A surface that mixes aromatic rings with lysines poses a double problem: a partner must shield the rings from water while leaving the neighboring charges solvated or paired. The site on this bacterial TfoX N-terminal domain-containing protein presented that mixture across its strands and loops, facing a three-helix minibinder of 89 residues. All structures here were modeled, so every effect on binding is a prediction rather than a measurement.

Target sequence: MIEVKVNPYRDKLESLLKKVRPRLSSTHNLEFKKCFGAVAGYVNGNIFISCGKFGVALKLPPEALAMLFKEKGVKPLKYFPNGHVKKEYAVLSQHILNEPARLKKLVNKSIKFSQK

Starting binder: NKEEEEFDSKVDYLIDAVERDPDSISLREEFLRVLESFLNYAISEYRENYDSMSPKRRRYLKAAIKAFKEHEKGLKEEIEEAKEAAAAQ

Predicted complex (target, then binder):
């Protein structure tokens, strides 16, 4: 298992999750793992969130993505400049990151979507 | 071009594979081989054909080389950390 040591992206994800207090049952296992210079969050082995140079991205169902992509500053996720857009992800704007109640709802939706 | 299309296809597959199996050393080693092969190609292409390239092509290759060198460094660190952890058990 690749263990995440001191890492600013992991710190950012941990701080975000402490702030929004997502709904996690006693059967949910939260882990952070390095992926391509980013740090990804997993619940029960399924990714729901990623943080890297691109910012903070959530894995979300199509209807949520459609609404988010209408907002200024929300971007598709690419790990590489010539790479494929990662489907099912939106990179959140700073405005959304600064709205704790809205961010909590999105994170909860992301965790639920990751468990399907 | 065919080389770039093959690279893009392999990268897309490997990103998805690592996302689903984030502990795999072998997937990261395969990814590293793919990145190194493309970097050799891209650096050679940039240096040998610079004067005949469009400005957009020059900027794209320069950015890609920089990004892929950063990913290569990160992958090497992740692989070494995983191997050290396995050896300690």

The first mutant was R28->E/E81->M. Both original residues held target K34: binder R28, on helix 2, hydrogen-bonded to its backbone, and E81, on helix 3, formed a salt bridge with its side chain. When the pair was introduced, predicted binding weakened greatly, and the starting design was kept. The mutant could not be placed reliably on the target. Losing both links to K34 was a plausible cause, though their shares could not be separated.

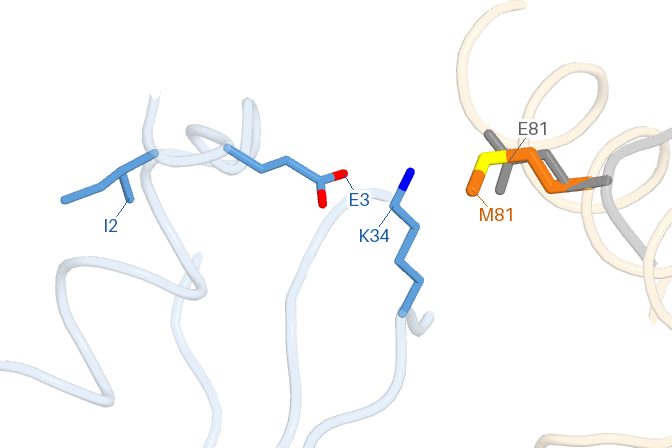
Binder E81->M beside target I2, E3 and K34, with the old side chain gray, the new one orange and target residues blue. Each close-up shows one of several predicted models, with close polar atoms joined by dashes; the text goes by what most predictions agree on, which may be fewer bonds.

In E19->H/A82->L, the helix 1 glutamate had paired with target K86, rested against I47, and hydrogen-bonded to Y89 and, through backbone, to Y42. Binder A82 had no lasting contact. With both replacements in place, the binder was predicted to bind far better, and it became the best design so far. H19 gave up the salt bridge but packed against and hydrogen-bonded to both target Y79 and Y89. The binder also shifted, bringing its D12 to target K86 and its D8 to target H84. Since L82 stayed off the interface, the likelier explanation was a polar ring settling between the tyrosines while another acid took up the lysine.

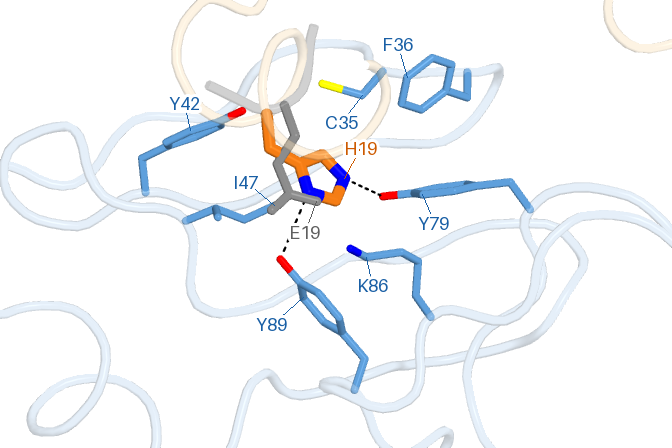
Binder E19->H among target Y42, I47, Y79, K86 and Y89.

The mutant D16->E/R28->H/L75->K altered a salt bridge to target K86, the hydrogen bond to the K34 backbone and a nonpolar contact with F36, respectively. For this binder, the combination severely hindered modeled binding. E16 kept the salt bridge, but H28 only grazed target K34, and K75 set a charged side chain against target F36. Either of those two changes could have been costly, and the longer acid was not excluded.

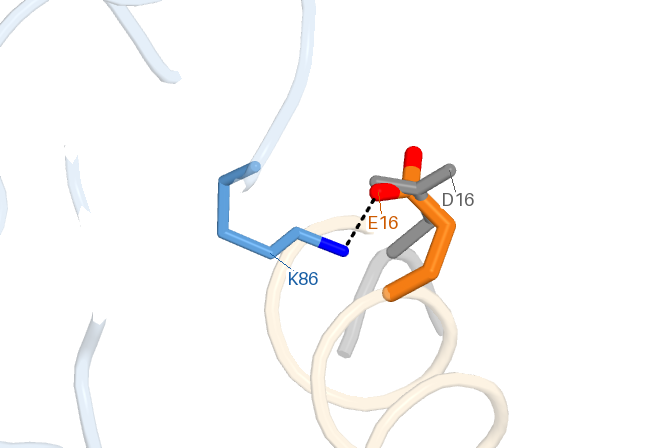
Binder D16->E beside target K86.

In D12->S/D16->A, both helix 1 aspartates had paired with target K86, and D12 had also contacted target H84. Once these replacements were made, computed binding weakened. S12 still hydrogen-bonded to the histidine, but A16 scarcely reached the lysine. Leaving target K86 without either acidic partner probably accounted for the loss.

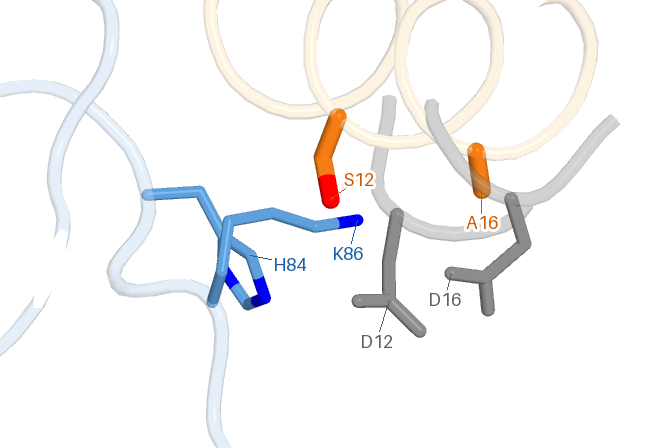
Binder D12->S/D16->A beside target H84 and K86.

D16->L changed just one of the partners of target K86. With leucine in place, the binder was expected to bind far worse. L16 found no stable contact, and the hydrogen bonds from binder D8 to target H84 and from binder H19 to target Y89 disappeared. The missing salt bridge probably mattered, but the preceding mutant had lacked it too and suffered less, suggesting an added cost for a bulky nonpolar group here.

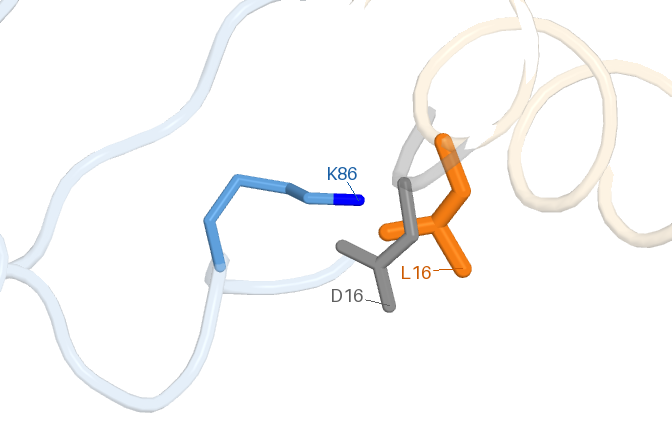
Binder D16->L beside target K86.

D12->Q replaced the other aspartate, which bridged to target K86, hydrogen-bonded to H84 and lay near the like charge of E88. For this binder, glutamine hindered predicted binding. Q12 kept the histidine contacts but formed no salt bridge. Attraction to the lysine apparently outweighed any repulsion from the target's glutamate.

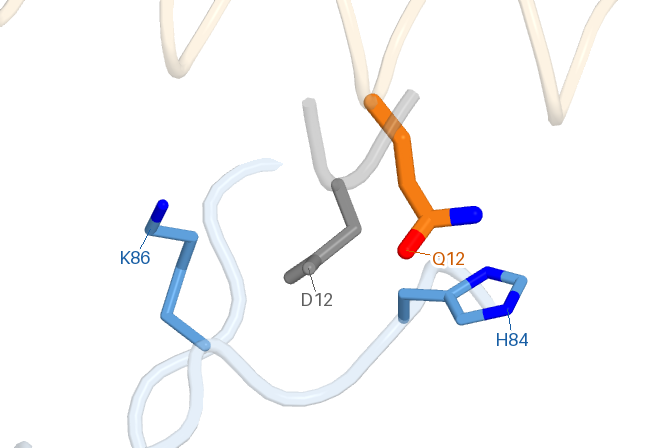
Binder D12->Q beside target H84 and K86.

H19->E/D23->S/F31->Q changed the histidine lying against target Y79 and Y89, a loop aspartate paired with target K33, and a helix 2 ring touching target F36. When all three were introduced, modeled binding fell sharply. E19 paired with target K86 while binder D12 lost it, S23 hardly reached target K33, and Q31 put a polar amide against target F36. Several separate losses probably added up.

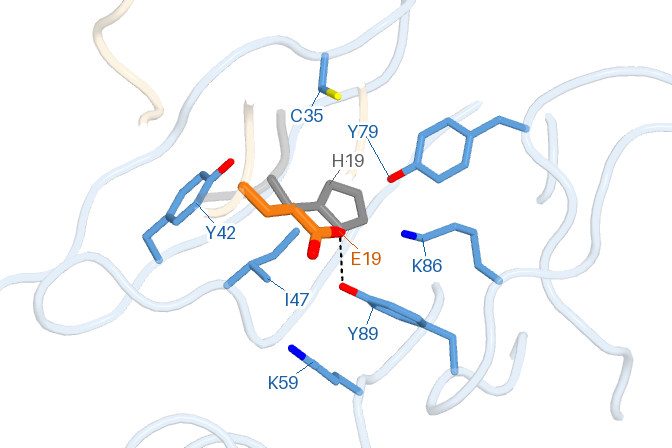
Binder H19->E among target I47, K59, Y79, K86 and Y89.

D12->F/I15->T/H19->F ran along one face of helix 1. D12 had engaged target H84 and K86, I15 had lain against those two plus F36 and Y79, and H19 had bonded to the tyrosines. With this set in place, the binder was predicted to bind worse. F19 packed broadly, against target C35, F36, A40, I47 and Y79, but its ring could not hydrogen-bond. F12 retained only target H84, and T15 only target F36. The added nonpolar surface seemingly failed to repay the lost polar bonds and isoleucine packing.

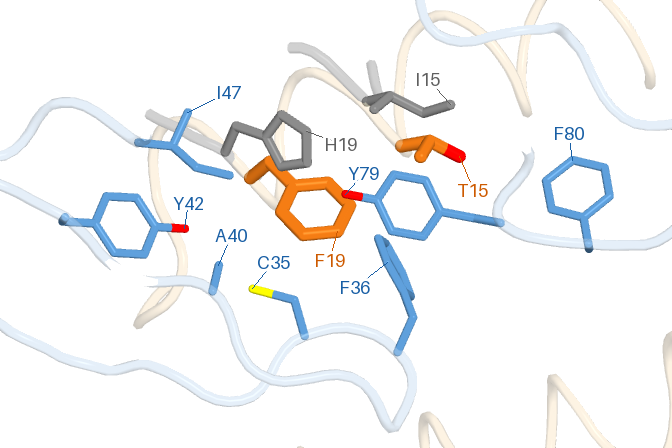
Binder I15->T/H19->F among target C35, F36, A40, I47 and Y79.

I15->L exchanged the residue nestled among target F36, Y79, H84 and K86 for its isomer. For this binder, the exchange hindered computed binding. L15 kept the other contacts but missed target H84, which also lost its hydrogen bond to binder D8. Size and hydrophobicity being nearly equal, the position of the branch probably determined the fit.

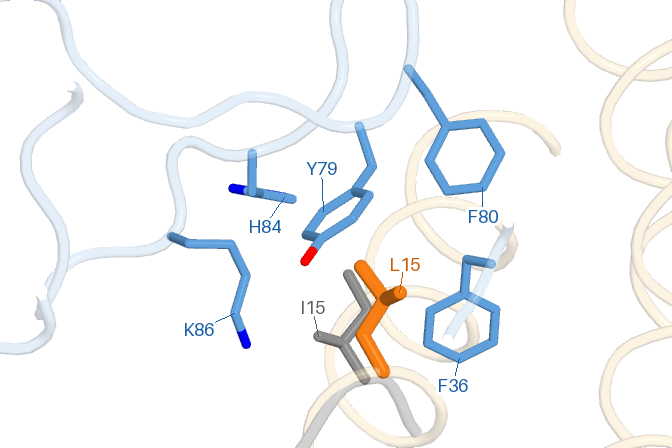
Binder I15->L among target F36, Y79, F80, H84 and K86.

H19->E/N49->R/H71->F involved the histidine at the target's tyrosines, a helix 2 asparagine with no regular contact, and a helix 3 histidine resting on target F80. On their introduction, predicted binding weakened. F71 reached target F36 as well as F80, and R49 remained unengaged. E19 again took target K86 as binder D12 lost it, making position 19 the likeliest source of the decline.

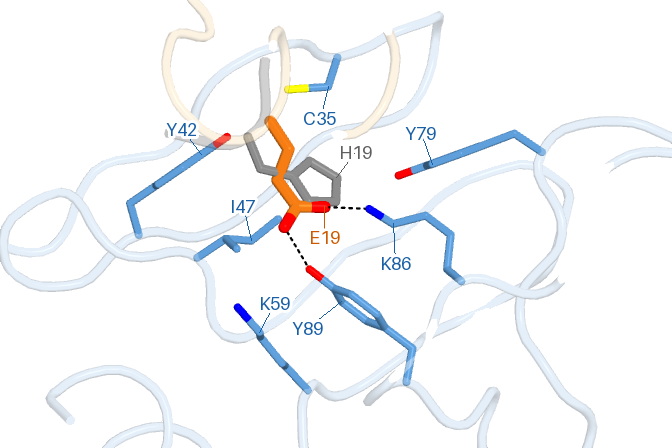
Binder H19->E with target Y42, I47, Y79, K86 and Y89.

In D12->N/E78->D, the aspartate had paired with target K86, while the helix 3 glutamate had hydrogen-bonded to the backbone of target F36 and G37. With these in place, the binder was expected to bind less well. N12 offered the lysine only a neutral hydrogen bond, and D78 left the backbone to pair with target K34. Charge at position 12 and reach at position 78 may both have mattered.

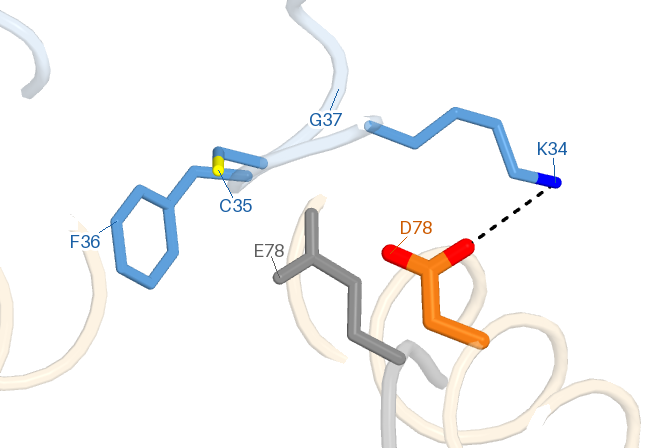
Binder E78->D beside target K34, C35, F36 and G37.

H19->E/A63->R/H71->Y replaced residues that touched the target's tyrosine pair, N82 and F80, respectively. For this binder, the set hindered modeled binding. Y71 hydrogen-bonded to the backbone of target Y79, R63 had no persistent partner, and E19 bridged to target K59 and K86. As in the other returns to glutamate, binder D12 lost its salt bridge, which suggested that the two acids competed for one lysine.

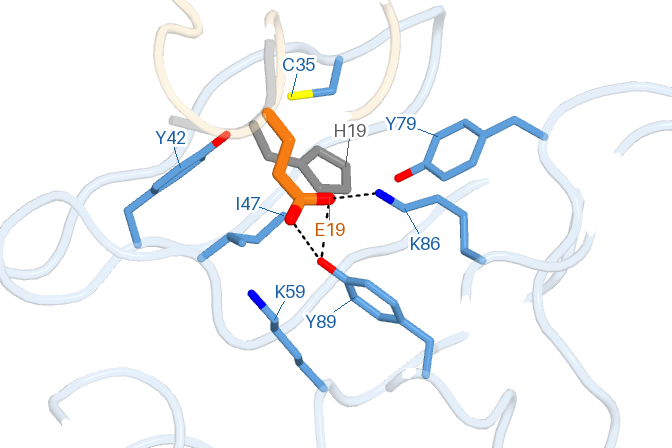
Binder H19->E near target K59, Y79, K86 and Y89.

H71->F on its own changed the helix 3 ring lying against target F80. When it was introduced, predicted binding improved, and this mutant became the best design so far. F71 spanned target F36 and F80 with no change in contacts elsewhere, so a larger, less polar ring probably covered this aromatic patch better. The result also implied that F71 had not caused the earlier decline of H19->E/N49->R/H71->F.

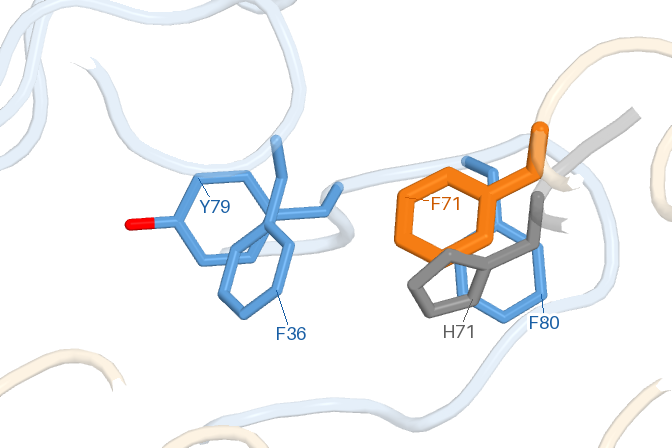
Binder H71->F among target F36, Y79 and F80.

In D8->F/A64->L, the helix 1 aspartate had hydrogen-bonded to target H84, and the helix 3 alanine had only brushed target N82. With both in place, the binder was computed to bind worse. F8 lay against target G83 and H84, L64 made only glancing contact with target P81, and binder D12 also lost its hydrogen bond to the histidine. Polar bonds had apparently been traded for too little packing.

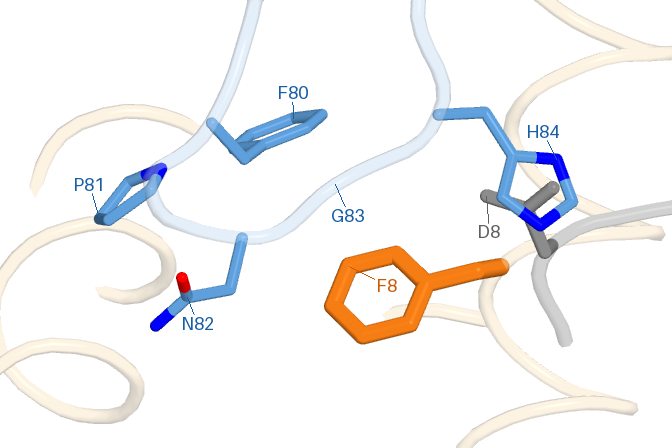
Binder D8->F beside target F80, P81, N82, G83 and H84.

D8->F/A64->L/F68->A combined the same pair with removal of a helix 3 ring that had rested on target F80 and N82. For this binder, the three together helped predicted binding, and all were carried into the best design so far. A68 scarcely met target F80, but binder F7, F8, V11 and L64 now gathered around that ring, with F8 also lying along target N82, G83 and H84. Only F68->A distinguished this mutant from the preceding one, so it probably made room for the two larger residues. Its effect without them was not tested.

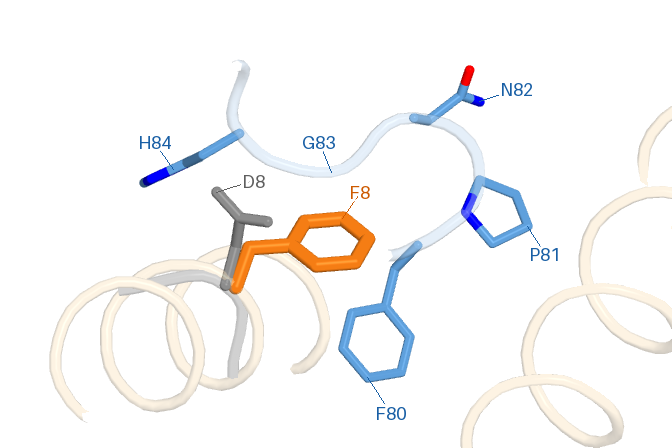
Binder D8->F beside target F80, P81, N82, G83 and H84, with the old binder laid onto the new pose.

V11->K replaced a helix 1 valine that touched target F80. Once lysine was introduced, modeled binding weakened. K11 still lay against the ring, but the neighboring binder D12 lost its salt bridge and backbone hydrogen bond to target K86. A positive charge probably suited neither the nonpolar cluster nor the adjacent ion pair.

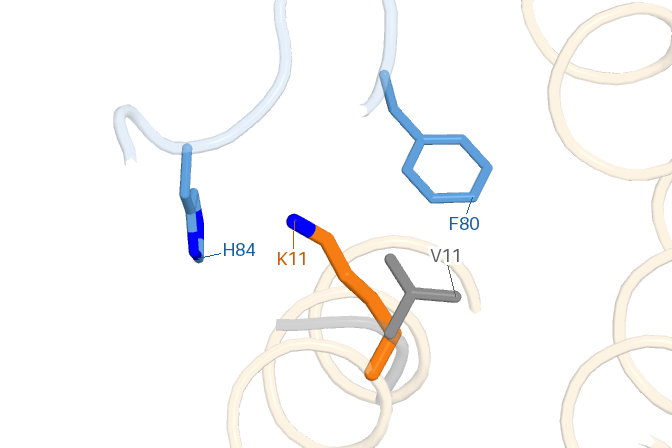
Binder V11->K beside target F80 and H84.

D23->N/L64->R/F71->L altered the salt bridge to target K33, a contact with F80, and the ring covering F36, Y79 and F80. With these in place, the binder was predicted to bind about the same, and the best design so far was retained. N23 hydrogen-bonded to target K33, L71 lost target Y79, and R64 kept target F80 while bonding to the backbone of P81 and N82. Gains may have offset losses, or each replacement may have mattered little.

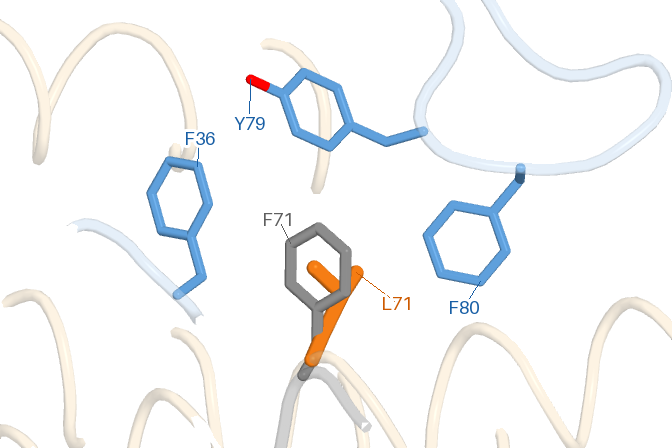
Binder F71->L among target F36, Y79 and F80.

The best design overall carried D8->F/E19->H/A64->L/F68->A/H71->F/A82->L. Its interface was modeled with confidence, and it was predicted to bind far better than the starting design.

Final binder: NKEEEEFFSKVDYLIDAVHRDPDSISLREEFLRVLESFLNYAISEYRENYDSMSPKRRRYLKALIKAAKEFEKGLKEEIEELKEAAAAQ

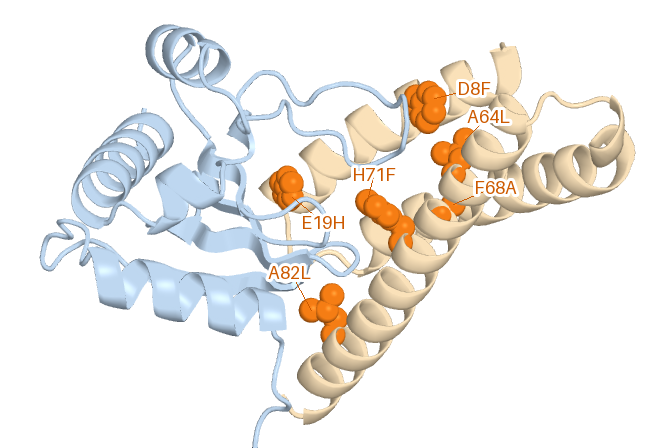
The whole final complex, with the target pale blue, the binder pale orange and side chains that differ from the start as orange spheres.

The predictions favored a fitted nonpolar cover over target F36, Y79 and F80. On the binder, this meant isoleucine at 15, valine at 11 and phenylalanine at 71, supported by F31 and L75, with F8 and L64 useful when accompanied by a small residue at 68. Beside target I47, histidine was preferred at binder position 19, although it was never varied alone and its hydrogen bonds to Y79 and Y89 were absent from the final model.

Around that center, the favored binders kept aspartates at 12 and 16 for target K86, D23 for target K33, E81 for target K34, and the long side chains of R28 and E78 for the target backbone at K34, F36 and G37. Among these polar contacts, only positions 12 and 16 were tested singly. The predictions argued against removing either of those acids, adding a rival acid at 19, placing lysine against the target's aromatic rings, or adding bulk around target F80 without making room for it.